# An antibody Fv against a nucleotidyltransferase domain

The starting design was an antibody Fv that could not be placed with confidence on its target, a nucleotidyltransferase domain-containing protein from Actinomycetota. Every structure and every verdict on binding here came from computation, not measurement.

Target sequence: MSAPPTPAEVVARRLTERAQLLEEAKAFALGLDPGLEVRWVCVFGSVARGDFNAYSDIDVLVVAEGFPQRYQDRLEALGWPTPGRVEPVAWTSMEYRSRLQRQDAIALEALESGVCLVGEPPAGAS

Starting design: VH: QVQLQQSGPELVRPGVSVKISCKGSGYTFTDYWMHWVKQSHAESLEWIGVISPKKGITNYNQKFKDKATMTVDISSSTAYLELARLTSEDSAIYYCAREDDEPMAFDYWGQGTLVTVSS VL: DIVMTQTPKFLLVSAGDKVTITCKASQSDIKYLTWYQQKPGQSPKLLIYYISNRYAGVPDRFTGSGYGTDFTFTISTVQAEDLAVYFCQQSNVTSRTFGGGTKVEIK

Modelled complex:
Amino acid sequence: MSAPPTPAEVVARRLTERAQLLEEAKAFALGLDPGLEVRWVCVFGSVARGDFNAYSDIDVLVVAEGFPQRYQDRLEALGWPTPGRVEPVAWTSMEYRSRLQRQDAIALEALESGVCLVGEPPAGAS
Amino acid sequence: QVQLQQSGPELVRPGVSVKISCKGSGYTFTDYWMHWVKQSHAESLEWIGVISPKKGITNYNQKFKDKATMTVDISSSTAYLELARLTSEDSAIYYCAREDDEPMAFDYWGQGTLVTVSS
Amino acid sequence: DIVMTQTPKFLLVSAGDKVTITCKASQSDIKYLTWYQQKPGQSPKLLIYYISNRYAGVPDRFTGSGYGTDFTFTISTVQAEDLAVYFCQQSNVTSRTFGGGTKVEIK
Repeated sequence: MSAPPTPAEVVARRLTERAQLLEEAKAFALGLDPGLEVRWVCVFGSVARGDFNAYSDIDVLVVAEGFPQRYQDRLEALGWPTPGRVEPVAWTSMEYRSRLQRQDAIALEALESGVCLVGEPPAGAS
Repeated sequence: QVQLQQSGPELVRPGVSVKISCKGSGYTFTDYWMHWVKQSHAESLEWIGVISPKKGITNYNQKFKDKATMTVDISSSTAYLELARLTSEDSAIYYCAREDDEPMAFDYWGQGTLVTVSS
Repeated sequence: DIVMTQTPKFLLVSAGDKVTITCKASQSDIKYLTWYQQKPGQSPKLLIYYISNRYAGVPDRFTGSGYGTDFTFTISTVQAEDLAVYFCQQSNVTSRTFGGGTKVEIK
């Protein structure tokens, strides 16, 4: 029977698992249609914080100018249903700024502790 | 007005397949995702999957991936759920439900289709 | 999948009582939480979406609240017509999941 993992071995495994999830999110971000005019792609949620489990999705905020008006059409433009564990949130820059101004939890978390994959957060409130 | 009209009850023997229809009317069929939900008893709702009518793309609950097949016929504004190799555990009421972009919830449901699998 | 644990399973109440139903999610950051009502012999009906917003035509005695993993549905003054099974549902991820349901009976 193998010995249980040491605390150091548990930490190393967790870091490897997180890196693999972030790599999956990066592949998703790099595969996005250039016509979407993507400004920022950011991992948030449990993967960004490191408190994910075996069943957690990879929450990814995508801020882009070329999204259609209907939210479901945006998700389809992002390749929904997305492969693997990526679960995107699709906002325009204006929507991101409006939500940040209203202290939306996703907007705040993405800005303050998100893992940036592409681009940067849109400038300015209002 | 929005209506989802499902096909009638099915009484079938174990091992066969059944195909349930859900016709949408009163709205633009391709603008809304269609979901399927199984109700085994009054206090049990299980999500089967979702289909985008515009693209025909599906996502299934892993539990149903080898049991259920969802398709659409855009020309008739009809969604289909096919259930394969039925057993008594597949006896349930099956609902189609439309998901609205806002509120991101199932705003209209079909009346349900009872499937009874008996030997 | 996100597991939704709904309690209680059953309530027997009198008309005019306050009904409180809870759902607990197995993951935090739930933003899209919905409540449905299913009267006997009927399809589910949408009552509350996005945690606390009442759907059109839903009486104001029905309310929802919560954040994170803990969500509450309340009927402030229950009426006989509110006899139903109530379900929570999360739409945070593609794989939708429902709570186990709460049967409300009026004595």

Binder residues carry H: for the heavy chain or L: for the light chain, and unprefixed residues belong to the target. Numbering runs sequentially along each chain.

## Around the heavy-chain loops

The first step changed H:Ser52 to Glu and H:Thr58 to Ile, both in CDR-H2, and was predicted to weaken binding. It added a negative charge and swapped a hydroxyl for hydrocarbon, but neither design had a reliable pose from which to read the cause.

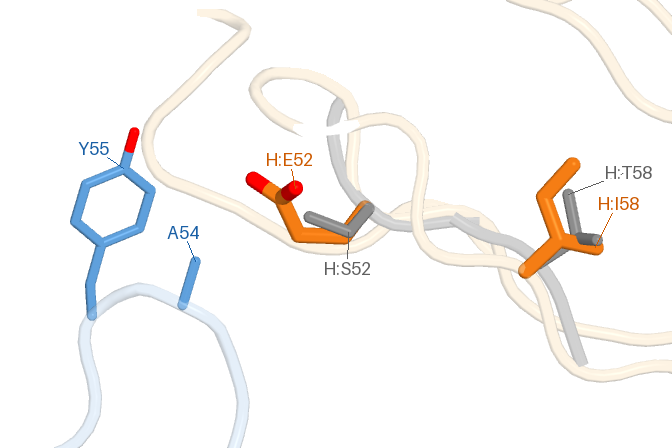
H:Ser52 to Glu and H:Thr58 to Ile near Ala54 and Tyr55, with the old binder laid onto the new pose, old side chains gray, new ones orange and target residues blue. In every panel, a dashed line is a polar contact in that particular model; some don't hold up in repeat predictions, and the text doesn't count them.

With H:Trp33 to Glu in CDR-H1, the modelled association was disfavored relative to the current lead, still the starting design. A broad aromatic ring gave way to a carboxylate, and the placement stayed uncertain.

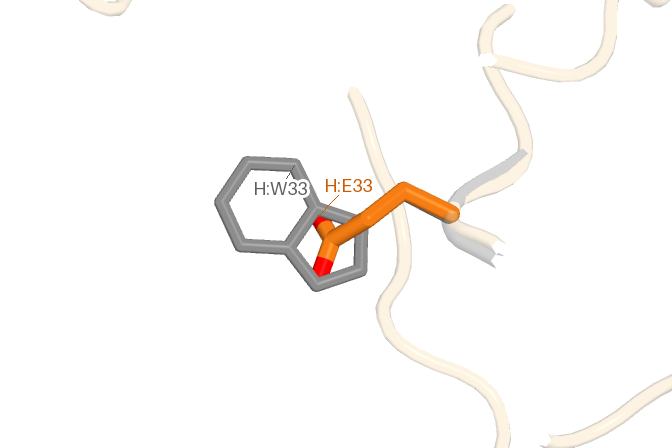
H:Trp33 to Glu, with the old binder laid onto the new pose and no target residue close enough to draw.

Pairing H:Asp101 to Glu in CDR-H3 with L:Asp29 to Glu in CDR-L1 was a loss for predicted binding. Each acid kept its charge and grew by one methylene; there were no dependable contacts to explain the result.

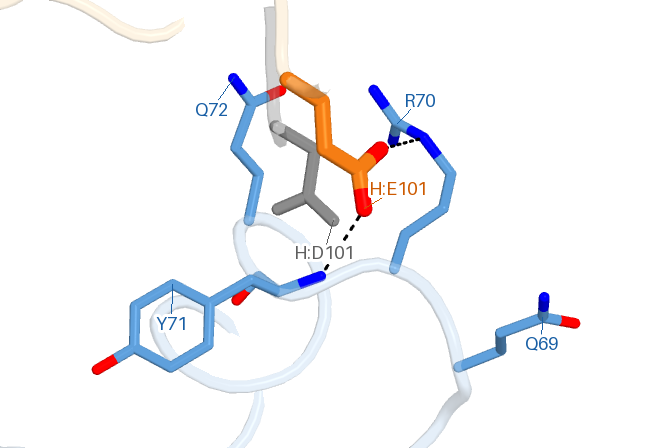
H:Asp101 to Glu beside target Gln69, Arg70, Tyr71 and Gln72.

An aromatic exchange, H:Trp33 to Tyr, weakened computed binding. The pose remained unsettled, but the result suggested that aromatic character alone could not replace the indole.

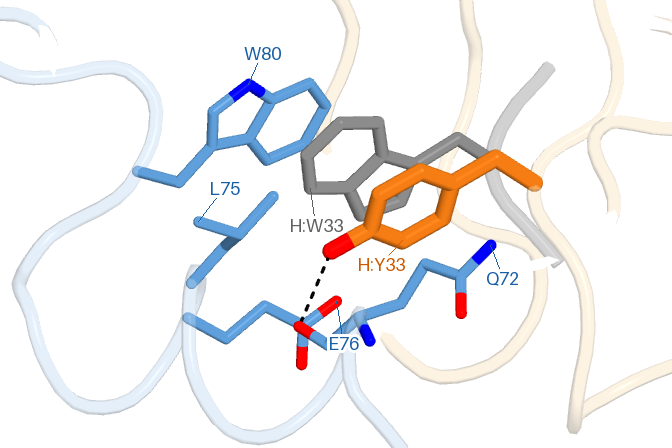
H:Trp33 to Tyr with target Gln72, Leu75, Glu76 and Trp80.

H:Ser52 to Arg was expected to weaken binding, and it produced no trustworthy pose. Long side chains of either charge had now fared poorly here, perhaps for lack of room, although the glutamate had not been tested alone.

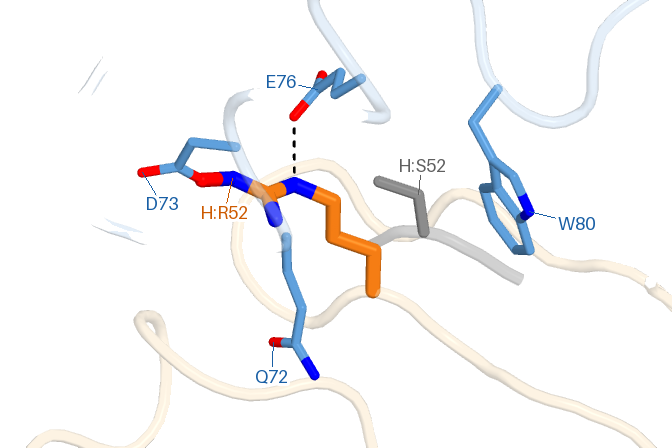
H:Ser52 to Arg near target Gln72, Asp73, Glu76 and Trp80.

## CDR-L3 and the surrounding loops

With L:Val93 to Ser in CDR-L3, the predicted association was favored over the starting design, and this became the current lead. The Fv now took a confident position, with the serine against Glu87 on a target strand. A small polar side chain plausibly suited that acidic neighbor better than valine did.

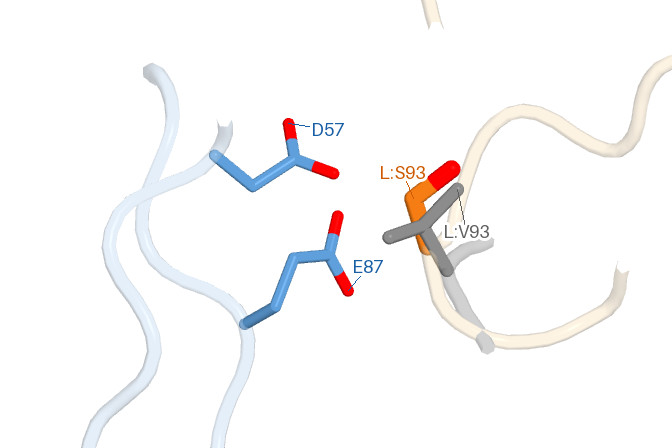
L:Val93 to Ser with target Asp57 and Glu87.

H:Trp33 to Phe together with L:Asp29 to Asn was a loss for modelled binding. In the current lead, the tryptophan lay against Gln72, Leu75, Glu76 and Trp80 and hydrogen-bonded to Glu76, while L:Asp29 sat near the like charge of Glu109. After the edits, the pose was no longer reliable. Asparagine should have eased that repulsion, so I suspected the phenylalanine, which is smaller than tryptophan and cannot donate a hydrogen bond. That fitted the earlier replacements of H:Trp33, though this step did not separate the two edits.

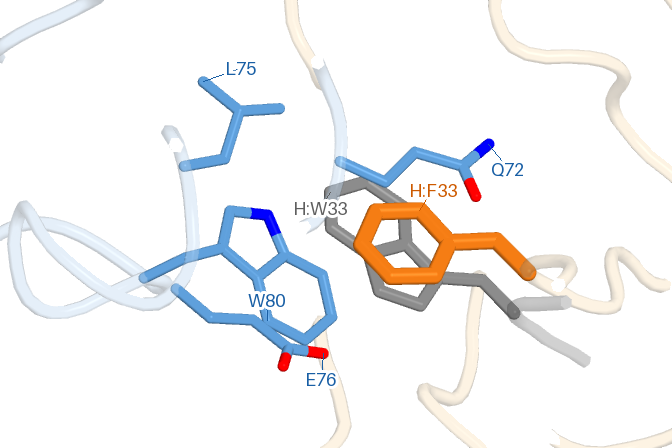
H:Trp33 to Phe among target Gln72, Leu75, Glu76 and Trp80.

Edits in CDR-H2 and CDR-L1, H:Lys54 to His and L:Gln27 to Leu, weakened predicted binding. The lysine had formed a salt bridge with Asp73, whereas the glutamine only grazed Asp57 and Asp59. The variant could not be placed with confidence. A mostly neutral histidine would be a poor partner for Asp73, but the leucine may also have contributed.

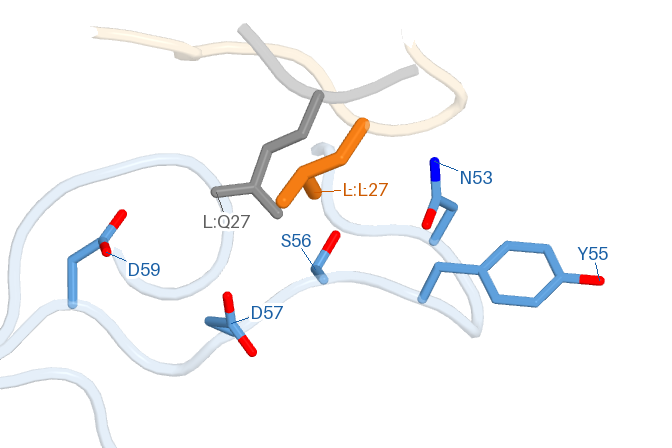
L:Gln27 to Leu near target Asn53, Tyr55, Ser56, Asp57 and Asp59.

L:Lys31 to Gly with L:Thr94 to Leu was expected to weaken binding. The lysine, in CDR-L1, had rested on Ile106, close to the like-charged Arg99. The threonine, in CDR-L3, had leaned on Trp80 and hydrogen-bonded to Glu87 through both backbone and side chain. Glycine removed a side chain and leucine offered no hydroxyl, so either could explain why the pose became uncertain.

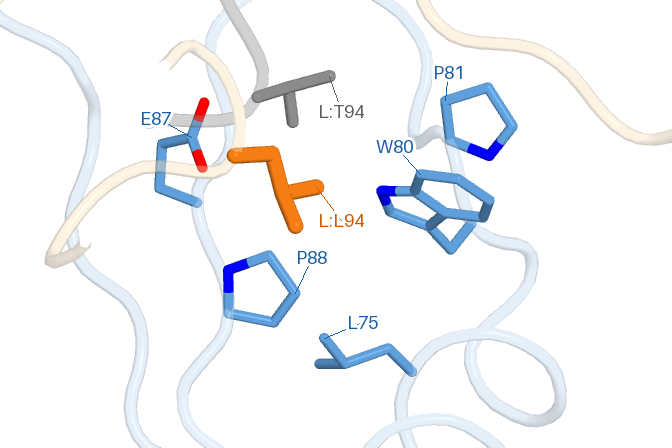
L:Thr94 to Leu with target Leu75, Trp80, Pro81, Glu87 and Pro88.

## CDR-L1 and the target loop from Phe44 to Asp57

For the binder carrying L:Gln27 to Val, the computed association was favored over the current lead, and the edit was kept. Where glutamine had brushed Asp57 and Asp59, valine settled against Tyr55 and Ser56. Its compact, branched side chain probably fitted the tyrosine well. Leucine had been tried here only alongside another edit, so its own merit remained open.

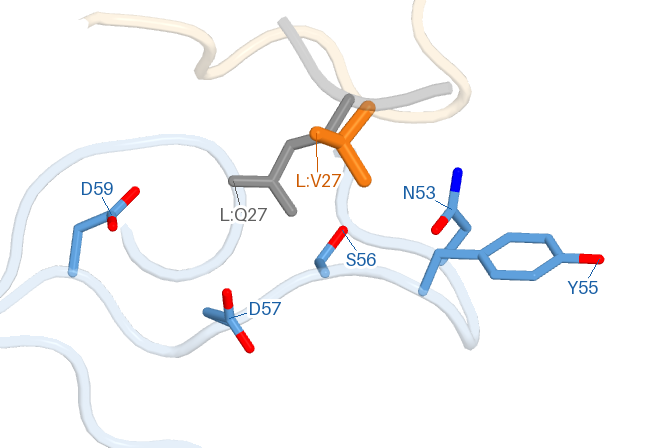
L:Gln27 to Val near target Asn53, Tyr55, Ser56, Asp57 and Asp59.

L:Lys31 to Tyr was a large gain for predicted binding and was carried forward. In the current lead as it then sat, the lysine touched Phe44 and Ile106 and formed a salt bridge with Asp59. Tyrosine kept the hydrophobic contacts and traded the salt bridge for a hydrogen bond to Glu109. I inferred that a ring with a polar tip suited this partly nonpolar site better than a flexible cation. Elsewhere, L:Ser28 gained a hydrogen bond to Asp51 and H:Asp31 came against Arg70, while L:Ser93 lost its packing against Glu87.

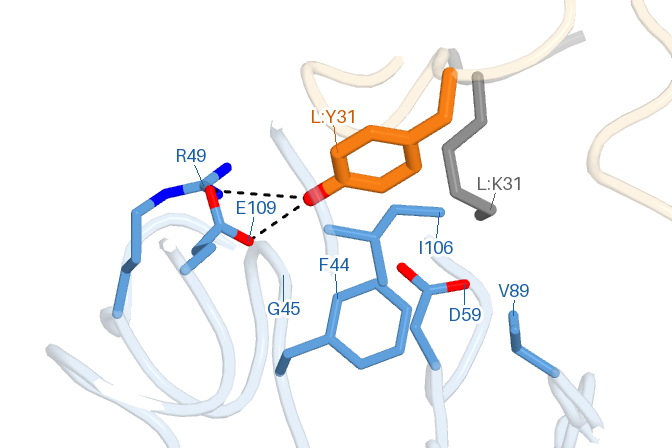
L:Lys31 to Tyr among target Phe44, Gly45, Arg49, Asp59, Ile106 and Glu109.

## The heavy chain along the Gln72 helix

A charge reversal in CDR-H3, H:Glu99 to Arg, weakened modelled binding. Arginine kept the backbone hydrogen bond to Gln72 and added packing there, but its neighbors shifted. H:Asp31 and H:Trp33 lost backbone hydrogen bonds to Arg70 and Gln72, respectively, and H:Asn59 moved from Pro81 to Trp80. A new hydrogen bond from H:Tyr32 to Arg70 and packing of H:Trp33 against Glu76 apparently did not compensate.

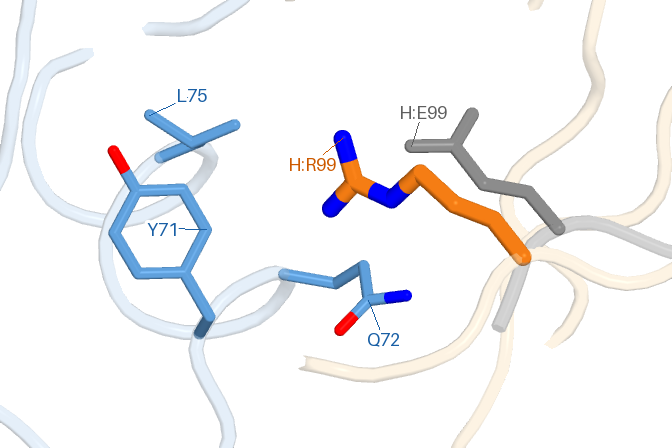
H:Glu99 to Arg beside target Tyr71, Gln72 and Leu75.

H:Tyr32 to Trp with H:Lys55 to Gly was predicted to leave binding about unchanged, and the pair was not kept. The tyrosine had packed against Arg70, whereas tryptophan only skimmed Arg70 and Gln72. Glycine gave up the lysine's faint contact with Glu76. Meanwhile H:Ser52 met Trp80 and H:Asp101 shifted its packing from Arg70 to Gln72, so small gains and losses may have cancelled.

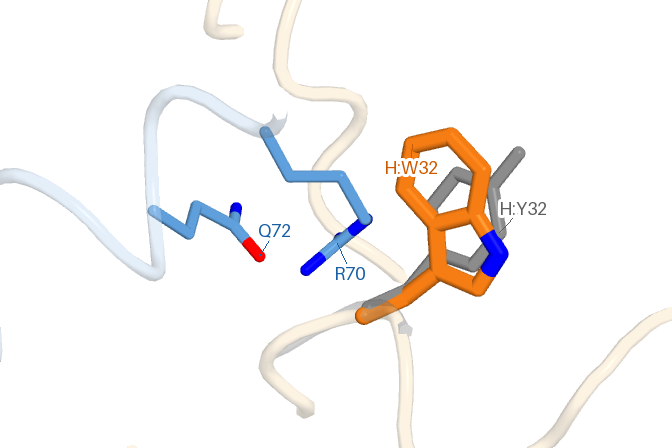
H:Tyr32 to Trp with target Arg70 and Gln72.

With H:Glu99 to Lys, the computed association was strongly disfavored relative to the current lead. The backbone hydrogen bond to Gln72 dwindled to a glancing contact, and packing was lost between H:Asp101 and Arg70 and between L:Ser26 and Tyr55. New contacts appeared from H:Trp33 to Glu76, H:Asn59 to Trp80 and H:Asp101 to Gln72. Since both cations fared worse, the glutamate may have helped through its charge or by holding the loop's shape.

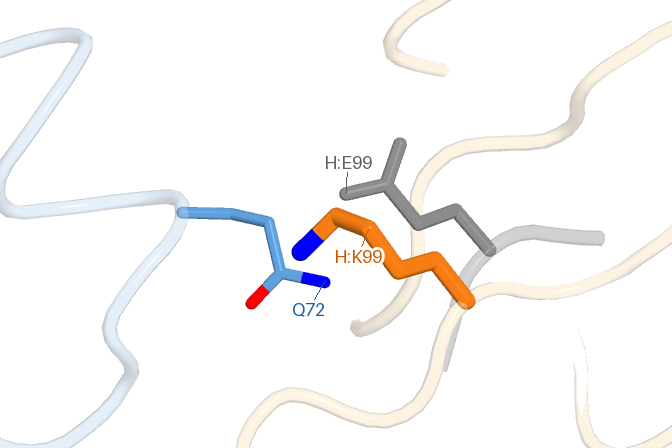
H:Glu99 to Lys beside target Gln72.

H:Pro103 to Gly with H:Met104 to Arg, both in CDR-H3, was a gain for predicted binding and became the current lead. Neither proline nor glycine made steady contact with the target. Methionine had rested on Tyr71, while arginine hydrogen-bonded to the backbone of Pro88. Elsewhere, H:Trp33 gained packing against Glu76 and L:Tyr31 against Gly45, L:Tyr50 hydrogen-bonded to Arg99, and L:Ser26 left Tyr55. Glycine may have loosened the loop so that arginine could reach a backbone carbonyl, but neither edit was tested alone.

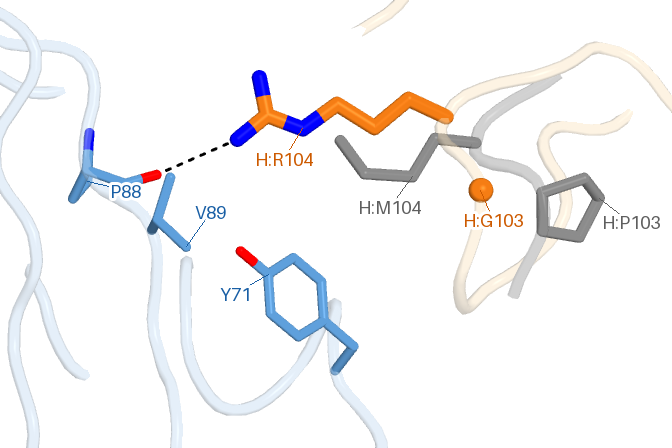
H:Met104 to Arg and H:Pro103 to Gly with target Tyr71, Pro88 and Val89.

## CDR-L1 at Arg49 and Asp51

An added methyl group, L:Ser28 to Thr, left modelled binding about as it was, so serine stayed. Threonine preserved the backbone hydrogen bond to Arg49 and the side-chain bonds to Arg49 and Asp51, and added packing against Asp51. The shared hydroxyl seemed to be what mattered.

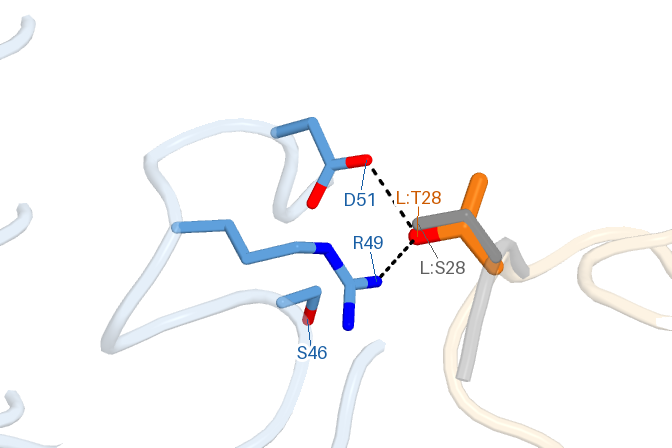
L:Ser28 to Thr near target Ser46, Arg49 and Asp51.

## The whole interface

The best design carried L:Val93 to Ser, L:Gln27 to Val, L:Lys31 to Tyr, H:Pro103 to Gly and H:Met104 to Arg. It was predicted to bind far better than the start, with a confidently modelled interface.

Final design: VH: QVQLQQSGPELVRPGVSVKISCKGSGYTFTDYWMHWVKQSHAESLEWIGVISPKKGITNYNQKFKDKATMTVDISSSTAYLELARLTSEDSAIYYCAREDDEGRAFDYWGQGTLVTVSS VL: DIVMTQTPKFLLVSAGDKVTITCKASVSDIYYLTWYQQKPGQSPKLLIYYISNRYAGVPDRFTGSGYGTDFTFTISTVQAEDLAVYFCQQSNSTSRTFGGGTKVEIK

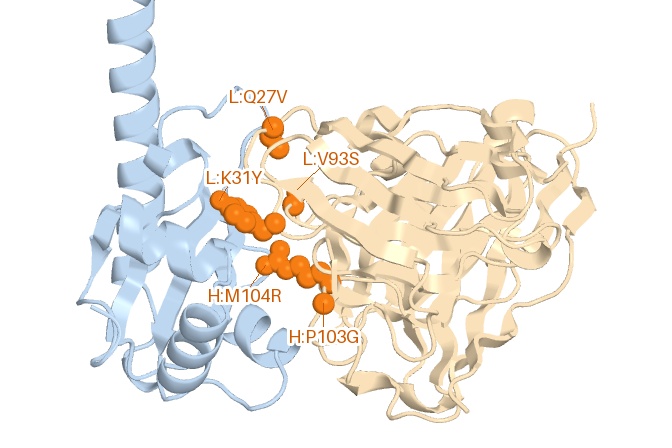
The final complex, with the target pale blue, the binder pale orange and side chains that differ from the start as orange spheres.

On the light chain, the predictions favored an aromatic ring with a polar tip at L:Tyr31, lying against Phe44 and Ile106 and hydrogen-bonding to Arg49 and Glu109. They also favored a compact hydrophobe at L:Val27 against Tyr55 and a small polar residue at L:Ser93. Either serine or threonine served at L:Ser28, and the hydroxyl of L:Thr94 stayed paired with Glu87.

On the heavy chain, they favored the indole of H:Trp33 against the target helix and Trp80, and an acid at H:Glu99. The best model retained salt bridges from H:Lys54 to Asp73 and from H:Asp101 to Arg70, and combined a flexible H:Gly103 with the long hydrogen-bond donor H:Arg104.

The predictions argued against replacing H:Trp33, putting a cation at H:Glu99 or placing a long charged side chain at H:Ser52. More tentatively, because those edits came in pairs, they disfavored lengthening H:Asp101 and L:Asp29, or giving up the charge of H:Lys54 or the hydroxyl of L:Thr94.